# Fitting an antibody Fv to a Rieske domain

The starting design is an antibody Fv set against a Rieske 2Fe-2S domain-containing protein from Cytophagales. All structures and binding effects described here are predictions, and none has been measured.

Target sequence: MEWIKIFESNDEIQTKLNQNTPFRMIIQGKSICIVMRQSVLYAFENKCPHNGETLSKGSINYLGEIVCPWHGYRFNVKTGRECAERCRDLETFPVKETEEGVFIAVTSHTL

Starting Fv: VH: EVKLHQSGAELVNPGASVKISCKAPGYTLKSPYMEWVKQRPGHGLEWIGEINPGTGETNYNEKFKDKATFTADTSSNTAYMQLSSLTSDDSAVYYCAKDIFEYWGQGTTVTVSS VL: DIELTQSPSSMYASLGERVTITCKASQDIKNLINWFQQKPGKSPKTLIYHTKFLFDGVPSRFSGSGSGQDYSLIISSLEFEDMGIYYCLQGHDLPLTFGGGTKLELK

A model of the two together, with the target as the first chain:
């Protein structure tokens, strides 16, 4: 598991991210969606497992779900679970906030 | 079809408390939160708050923070709302709802008498 | 708190007529709006979530549109069973808030 720095500090988070607003990043060639919710960072794959739509174009509802703009599939940003289990979970990625910066572990495995 | 079932109507004295139940099906696969809503004639619908029965986490509308208390029993898939220190303003129909309000209970009428 | 203002507060319409009900939010709600129908003596029935997605079993004559602060519920061809009160709800920010309702009566 390799940790990659994505932000230099918590101050950078406050300038680049808004609460409940999806933010897209490319990390090691992967499109990753990052969401700050209740001041906690969540990261997940940016492609809807149902139809391939870009999830960072969607909205975060009051339940903490990213709503896919194509067919309205809802995925929990913490767990990646689709609300009715109609498709696979989103791949989620660990994020850690340290005094040296904010790091993500982007390791995917085909399972 | 998913149905939420609420406890029956209540006729209560001012100053008393009432506890409303809302039973969900045993296989709730969507959002963990149960929502609570108040409806009075002429005042529309008001969100009271929500509870996650699995964790006990609650979010209250500040307006109802000192009026309503949420609890849950995961073994029976039942959420509860207790209303305390009842006044005539608390006379209303109360609903539970789930999964971004896709499912609603049938409502519980609370009448506060003098 | 996010205010939702529905228009009109009440209306009459004929069978087969196209009906439009609007909901204006006091701020951008990012398309996070639901629409409900409530018939007399019944609990609300949710028709639409996230502006435009119909729940299962909702007739296709219902549709929704909008963005930002301005949203609409549309009934393409009114049927007698569509009588009732229609509400919007924003799911963007806590506390959740409802519109004041639109009473739809058949002529």
């Amino acid at each position: 598991m390799e940790w990659i720095k994505i932000f230099e500090s918590n101050d950078e988070i406050q300038t680049k991210l808004n609460q409940n607003t999806p933010f897209r990043m490319i990390i090691q060639g992967k499109s990753i969606c990052i969401v700050m919710r209740q001041s906690v960072l969540y990261a997940f794959e940016n492609k809807c497992p149902h139809n391939g739509e870009t999830l960072s174009k969607g909205s975060i509802n009051y339940l903490g779900e990213i709503v896919c703009p194509w067919h309205g599939y809802r995925f929990n940003v913490k767990t990646g679970r689709e609300c009715a289990e109609r498709c696979r979970d989103l791949e989620t990625f660990p994020v850690k906030e340290t005094e040296e910066g904010v790091f993500i572990a982007v390791t995917s495995h085909t399972l | 079809e998913v149905k939420l079932h609420q406890s029956g109507a209540e006729l209560v004295n001012p100053g008393a408390s009432v506890k409303i139940s809302c039973k969900a099906p045993g296989y709730t696969l969507k959002s963990p939160y149960m929502e609570w809503v108040k409806q009075r004639p002429g005042h529309g619908l008001e969100w009271i708050g929500e509870i996650n029965p699995g964790t006990g986490e609650t979010n209250y509308n500040e307006k109802f923070k000192d009026k309503a208390t949420f609890t849950a029993d995961t073994s029976s898939n039942t959420a509860y709302m207790q209303l305390s220190s009842l006044t005539s303003d608390d006379s209303a129909v109360y609903y539970c709802a789930k999964d971004i309000f896709e499912y609603w209970g049938q409502g519980t009428t609370v009448t506060v008498s003098s | 708190d996010i205010e939702l203002t529905q228009s009109p507060s009440s209306m009459y319409a004929s069978l087969g007529e196209r009906v439009t009900i609007t909901c204006k939010a006091s701020q951008d709600i990012k398309n996070l709006i639901n629409w409900f129908q409530q018939k007399p003596g019944k609990s609300p029935k949710t028709l639409i979530y996230h502006t435009k997605f119909l729940f299962d079993g909702v007739p296709s004559r219902f549709s929704g549109s909008g963005s930002g602060q301005d949203y609409s519920l549309i009934i393409s061809s009114l049927e007698f069973e569509d009588m009732g009160i229609y509400y919007c709800l924003q799911g963007h920010d806590l506390p959740l808030t409802f519109g004041g309702g639109t009473k739809l009566e058949l002529k």

Binder residues are marked HC (heavy chain) or LC (light chain), and are numbered sequentially along each chain rather than by an antibody scheme.

The Fv sits across several of the target's strands and loops. Target Y62 is surrounded by HC E35, HC I100, LC G91, LC L94 and LC L96. The light chain also covers target S59, N61, V67 and the W70–G72 stretch, while the heavy chain reaches target L63, R74, C83 and A84.

Each trial mutates the template, meaning the best design so far, and is compared with it.

## CDR-H1 and the light-chain framework

The first trial combines HC K30F and LC Y49S. The CDR-H1 lysine rests on target C83 and A84, and the framework tyrosine lies against target G72 and hydrogen-bonds to its backbone. Does this pair compromise predicted binding relative to the template?

Yes, it does, and the template stays. The variant has no reliable pose, so its contacts cannot be read. Serine is probably too short to replace the tyrosine, and phenylalanine may fit poorly where a flexible lysine lay, but either mutation could be responsible.

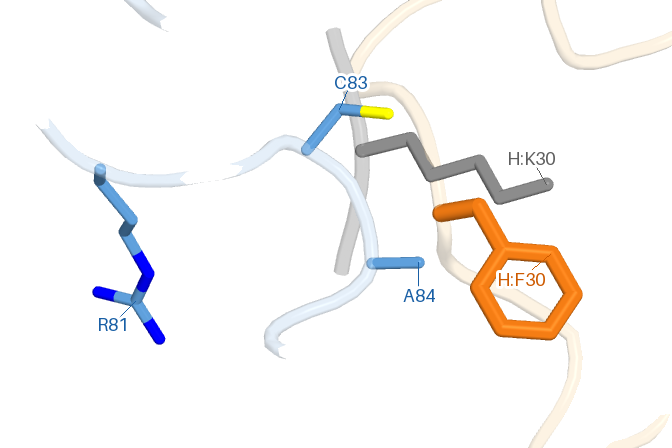
HC K30F near target R81, C83 and A84, with the old side chain gray, the new one orange and target residues blue. In every panel, a dashed line is a polar contact in that particular model; only those that persist from model to model count as bonds in the text.

HC S31Q and HC Y33H both fall in CDR-H1. The serine only grazes target L63 and R74, whereas the tyrosine packs against L63. Is a colleague right to expect this variant to bind more poorly?

No, it is predicted to bind more strongly, and both mutations enter the template. HC H33 still packs against target L63, and HC Q31 makes no lasting contact. The smaller ring may sit more comfortably, but the contacts do not explain the gain, and neither mutation can be credited alone.

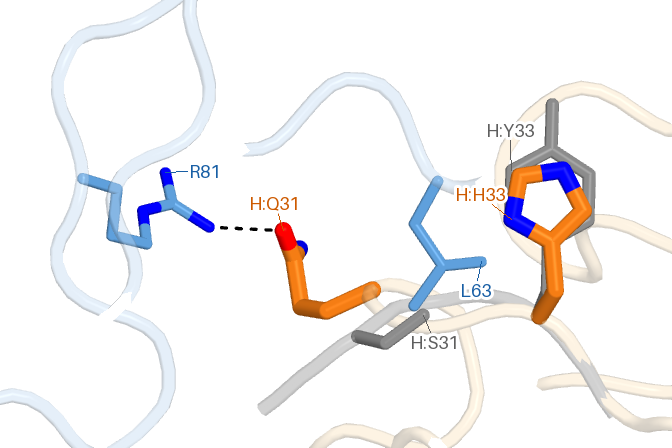
HC S31Q and Y33H with target L63 and R81, the old binder laid onto the new pose.

## Around target Y62

LC H92I replaces a CDR-L3 histidine that just brushes target Y62. Might this variant be expected to bind more poorly?

No, predicted binding is similar, and the template is kept. The isoleucine skims target I60, N61 and Y62 without settling against them. It seems too peripheral for added hydrophobicity to count.

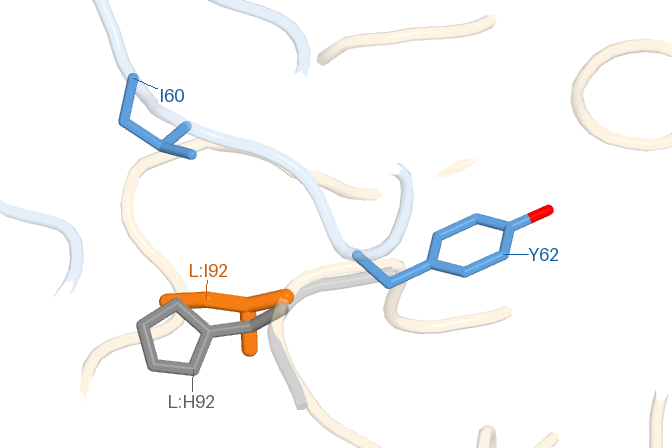
LC H92I beside target I60 and Y62.

Next door, LC G91L adds a side chain to a glycine whose backbone hydrogen-bonds to the backbone of target Y62. Should we worry that this will wreck binding?

No, it is predicted to enhance binding, and LC L91 joins the template. The backbone hydrogen bond survives, and the leucine now packs against target Y62 as well. It probably fills space that glycine left empty, burying more of the tyrosine.

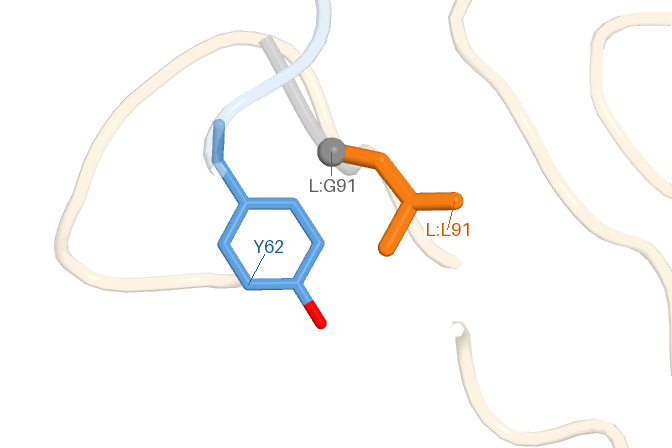
LC G91L beside target Y62.

HC E35L, in CDR-H1, removes a glutamate that both hydrogen-bonds to target Y62 and packs against it. Does this weaken the modelled interaction?

No, the predicted interaction is essentially unaffected, so the template keeps its glutamate. The leucine hardly reaches target Y62, but HC E50 takes up both hydrogen bonding and packing there, and HC I100 gains contact with target L63. The second glutamate plausibly compensates for the first.

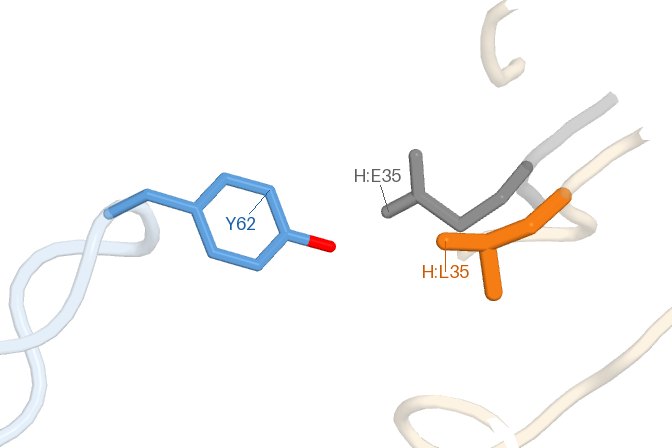
HC E35L beside target Y62.

LC L91A shortens the CDR-L3 leucine, which packs against target Y62 and shares a backbone hydrogen bond with it. Would this be expected to raise or lower binding relative to the template?

Lower it, most likely, and the leucine stays. Alanine retains the hydrogen bond and still touches target Y62, so the difference is presumably how much surface is covered. Glycine and alanine both trail leucine, which suggests that this position rewards a larger hydrophobic side chain.

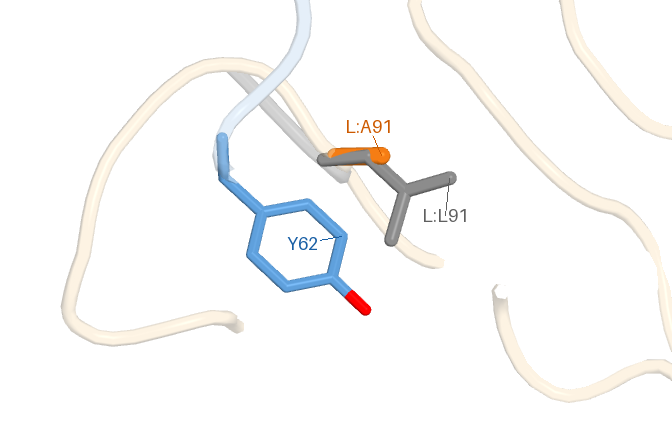
LC L91A beside target Y62.

## The flanks, from target S59 to G72

LC F53I changes a CDR-L2 phenylalanine that lies across target W70, H71 and G72. Does it compromise predicted binding?

No, it matches the template, which is retained. The isoleucine packs only against target H71. Elsewhere, HC E50 engages target Y62 as HC E35 loses its packing there, and HC I100 meets target L63. A smaller hydrophobic group appears adequate, perhaps helped by these shifts.

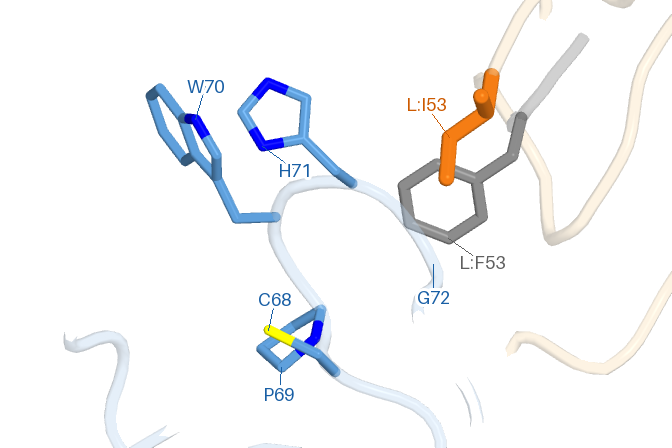
LC F53I beside the target stretch from C68 to G72.

LC L32F and LC Y49W enlarge two side chains together. The CDR-L1 leucine sits against target S59 and N61, and the framework tyrosine packs on target G72 and bonds to its backbone. Is our colleague right to expect poorer binding than the template's?

Yes, predicted binding is far poorer, and neither mutation is kept. No trustworthy pose emerges. The larger rings may crowd the interface, and tryptophan lacks the tyrosine's hydroxyl, but this trial cannot apportion the damage.

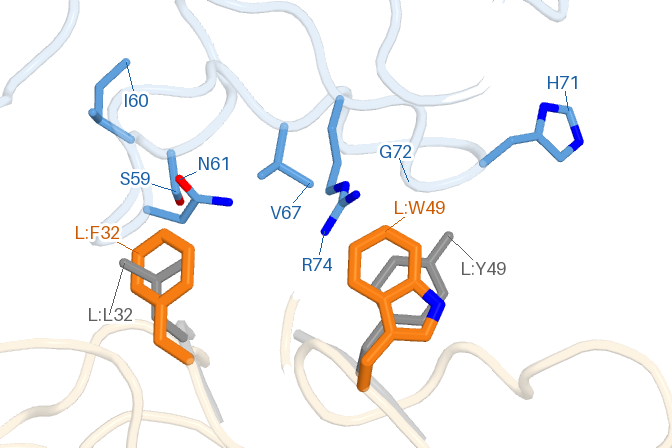
LC L32F and Y49W with target S59, I60, N61, V67, H71, G72 and R74.

Back in CDR-H1, HC Q31P accompanies HC H33F. The glutamine has no stable target contact, and the histidine packs against target L63. Might this variant be expected to bind more poorly?

Yes, poorer binding is expected, so the template stands. HC P31 makes no stable contact either, and HC F33 still meets target L63. HC E50 again engages target Y62, HC E35 loses its packing, and HC I100 touches L63, but these shifts also occur without a penalty and explain little. Proline may strain the loop, or position 33 may prefer histidine to a six-membered ring.

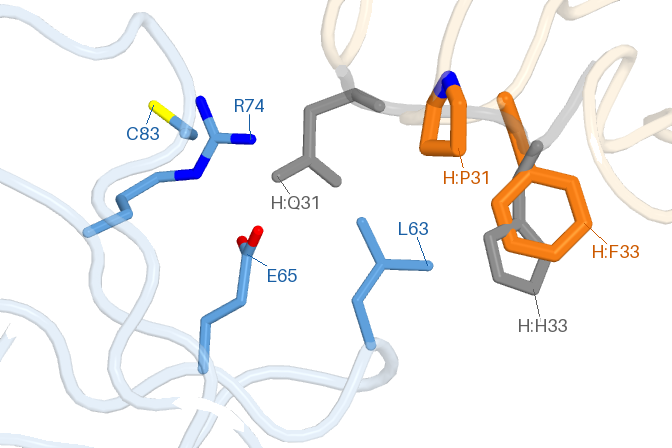
HC Q31P and H33F with target L63, E65, R74 and C83.

HC K30T is paired with LC F53K. In the current template the CDR-H1 lysine has no steady hold on the target, while the CDR-L2 phenylalanine covers target W70, H71 and G72. Is there reason to worry about binding?

Yes, it is predicted to worsen greatly, and both mutations are dropped. The variant cannot be placed with confidence. Since isoleucine is tolerated at LC 53, putting a charge against this largely nonpolar patch is a plausible cause, though the threonine could also contribute.

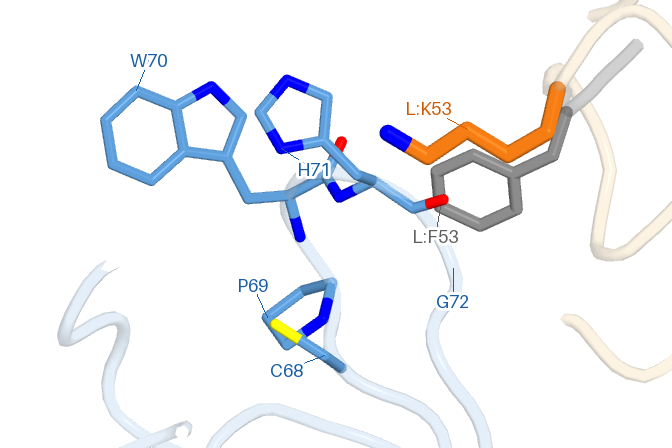
LC F53K beside target C68 to G72, with the variant laid onto the earlier design's pose.

LC L32F now comes alone, replacing the leucine that rests on target S59 and N61. Does it weaken the modelled interaction?

Yes, the predicted interaction is much weaker, and the leucine stays. The phenylalanine touches target I60 as well as S59 and N61. However, LC K30 loses its backbone hydrogen bond to target S59, LC L91 loses its bond to target Y62, and LC L94 comes away from Y62. The ring probably acts as a wedge that lifts its neighbours off the target. This mutation could by itself account for the earlier result with LC Y49W, whose own effect remains unknown.

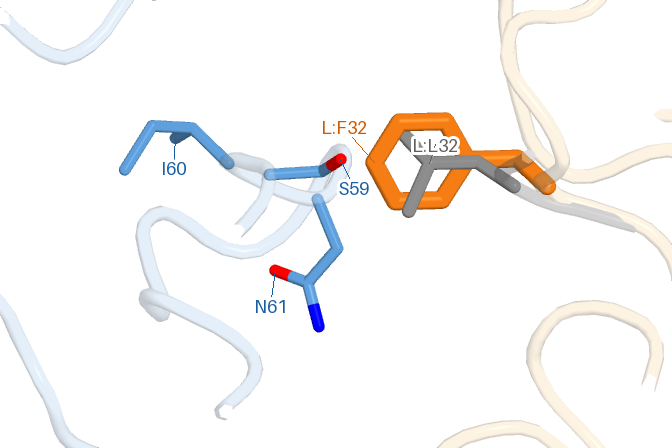
LC L32F against target S59, I60 and N61.

## CDR-H3, CDR-L1 and CDR-L3

HC E102L replaces a CDR-H3 glutamate that makes no consistent target contact. Would this be expected to raise or lower binding relative to the template?

Raise it, most likely, and HC L102 enters the template. The leucine only brushes target R74. Further off, LC K52 gains a hydrogen bond to the backbone of target P69, and LC Y49 stops packing against target G72. The benefit may be indirect: removing a charge with no steady target partner could let the Fv settle differently.

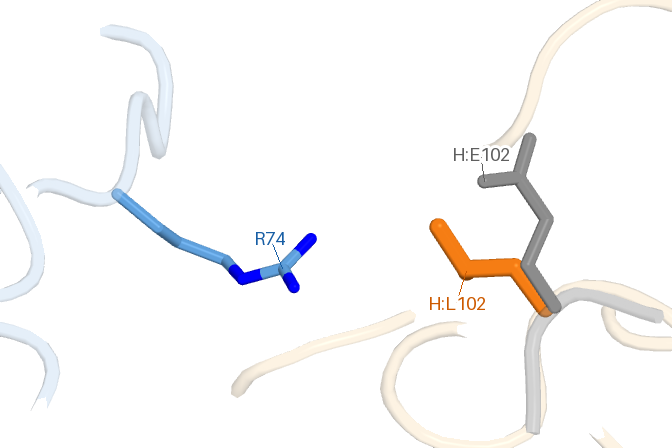
HC E102L near target R74.

LC K30N and LC L94R come together. The CDR-L1 lysine makes a backbone hydrogen bond with target S59, and the CDR-L3 leucine packs against target Y62. Does the pair compromise predicted binding?

No, it comes out level, and the template is unchanged. LC N30 preserves the bond to target S59. LC R94 still packs against target Y62 and adds a hydrogen bond to its backbone, but brings a positive charge close to target R37. The new bond and the repulsion may cancel.

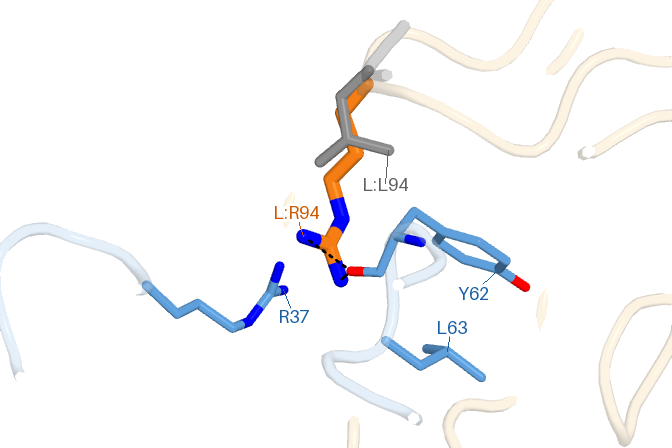
LC L94R with target R37, Y62 and L63.

LC K30N is then tried alone, at the residue whose backbone bonds to target S59. Our colleague expects poorer binding than the template's. Is that so?

No, predicted binding is comparable, and the lysine is retained. The hydrogen bond persists, as suits a contact made through the backbone, and HC K30 picks up packing on target A84. This suggests that LC L94R is also roughly neutral.

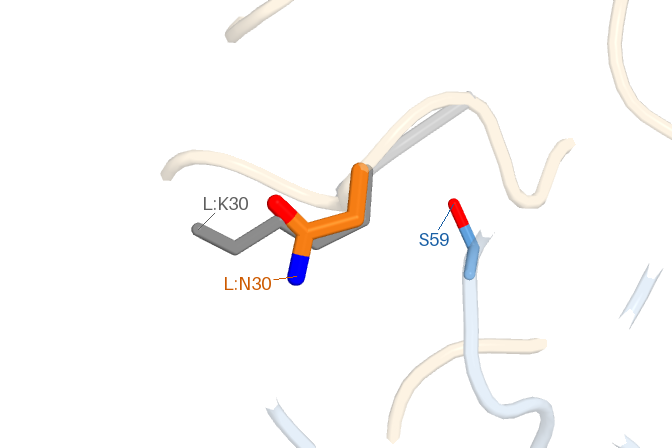
LC K30N beside target S59.

LC D93E lengthens a CDR-L3 aspartate that has no lasting contact with the target. Might this variant be expected to bind more poorly?

No, binding should be similar by prediction, and the template stays. The glutamate finds no partner either, so the same charge on a longer side chain probably changes little.

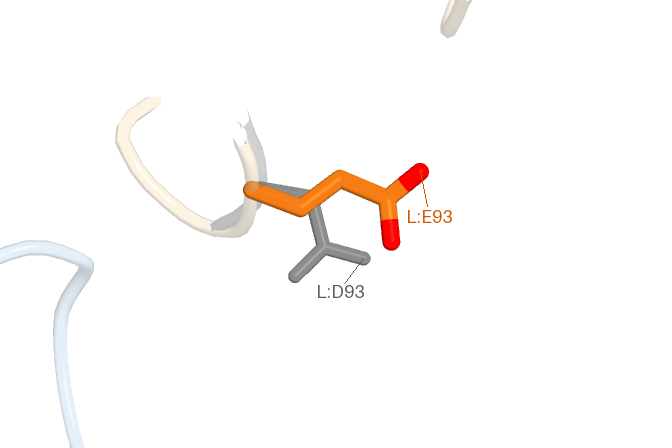
LC D93E, with no target residue close enough to be drawn.

## What the target wants from a binder

The best design carries HC S31Q, HC Y33H, HC E102L and LC G91L. It is predicted to bind far better than the start, with moderate confidence in the modelled interface.

Final Fv: VH: EVKLHQSGAELVNPGASVKISCKAPGYTLKQPHMEWVKQRPGHGLEWIGEINPGTGETNYNEKFKDKATFTADTSSNTAYMQLSSLTSDDSAVYYCAKDIFLYWGQGTTVTVSS VL: DIELTQSPSSMYASLGERVTITCKASQDIKNLINWFQQKPGKSPKTLIYHTKFLFDGVPSRFSGSGSGQDYSLIISSLEFEDMGIYYCLQLHDLPLTFGGGTKLELK

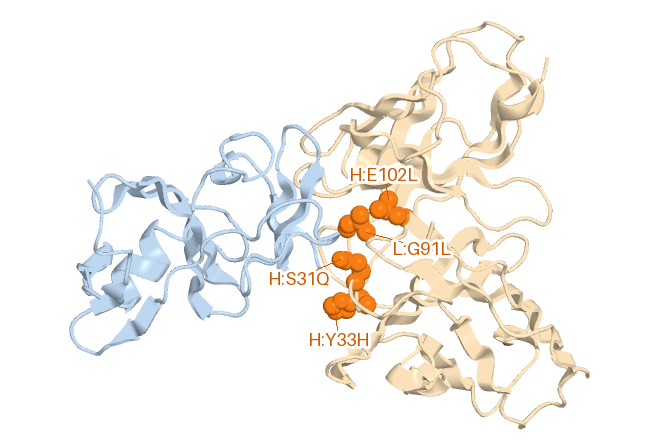
The final complex, with the target pale blue, the binder pale orange and side chains that differ from the start as orange spheres.

The predictions favor enclosing target Y62. Leucines at LC 91, 94 and 96 pack around it, LC 91 bonds to its backbone, and a glutamate, here HC E35, supplies a further hydrogen bond. At LC 91, leucine does better than glycine or alanine.

On one flank, they favor leucine at LC 32 against target S59 and N61, with lysine or asparagine at LC 30 keeping the backbone bond to S59. On the other, phenylalanine or isoleucine at LC 53 suits the target loop around H71, while LC K52 bonds to the backbone of target P69. Target R74 forms a salt bridge with HC D99 and is flanked by HC I100 and LC H50. Nearby, leucine is preferred to glutamate at HC 102, and HC H33, introduced together with HC Q31, rests on target L63.

The clearest thing to avoid is a bulky ring at LC 32. Lysine at LC 53, proline at HC 31, phenylalanine at HC 33 and replacements at HC 30 or LC 49 also deserve caution, although their predicted losses come only from paired mutations.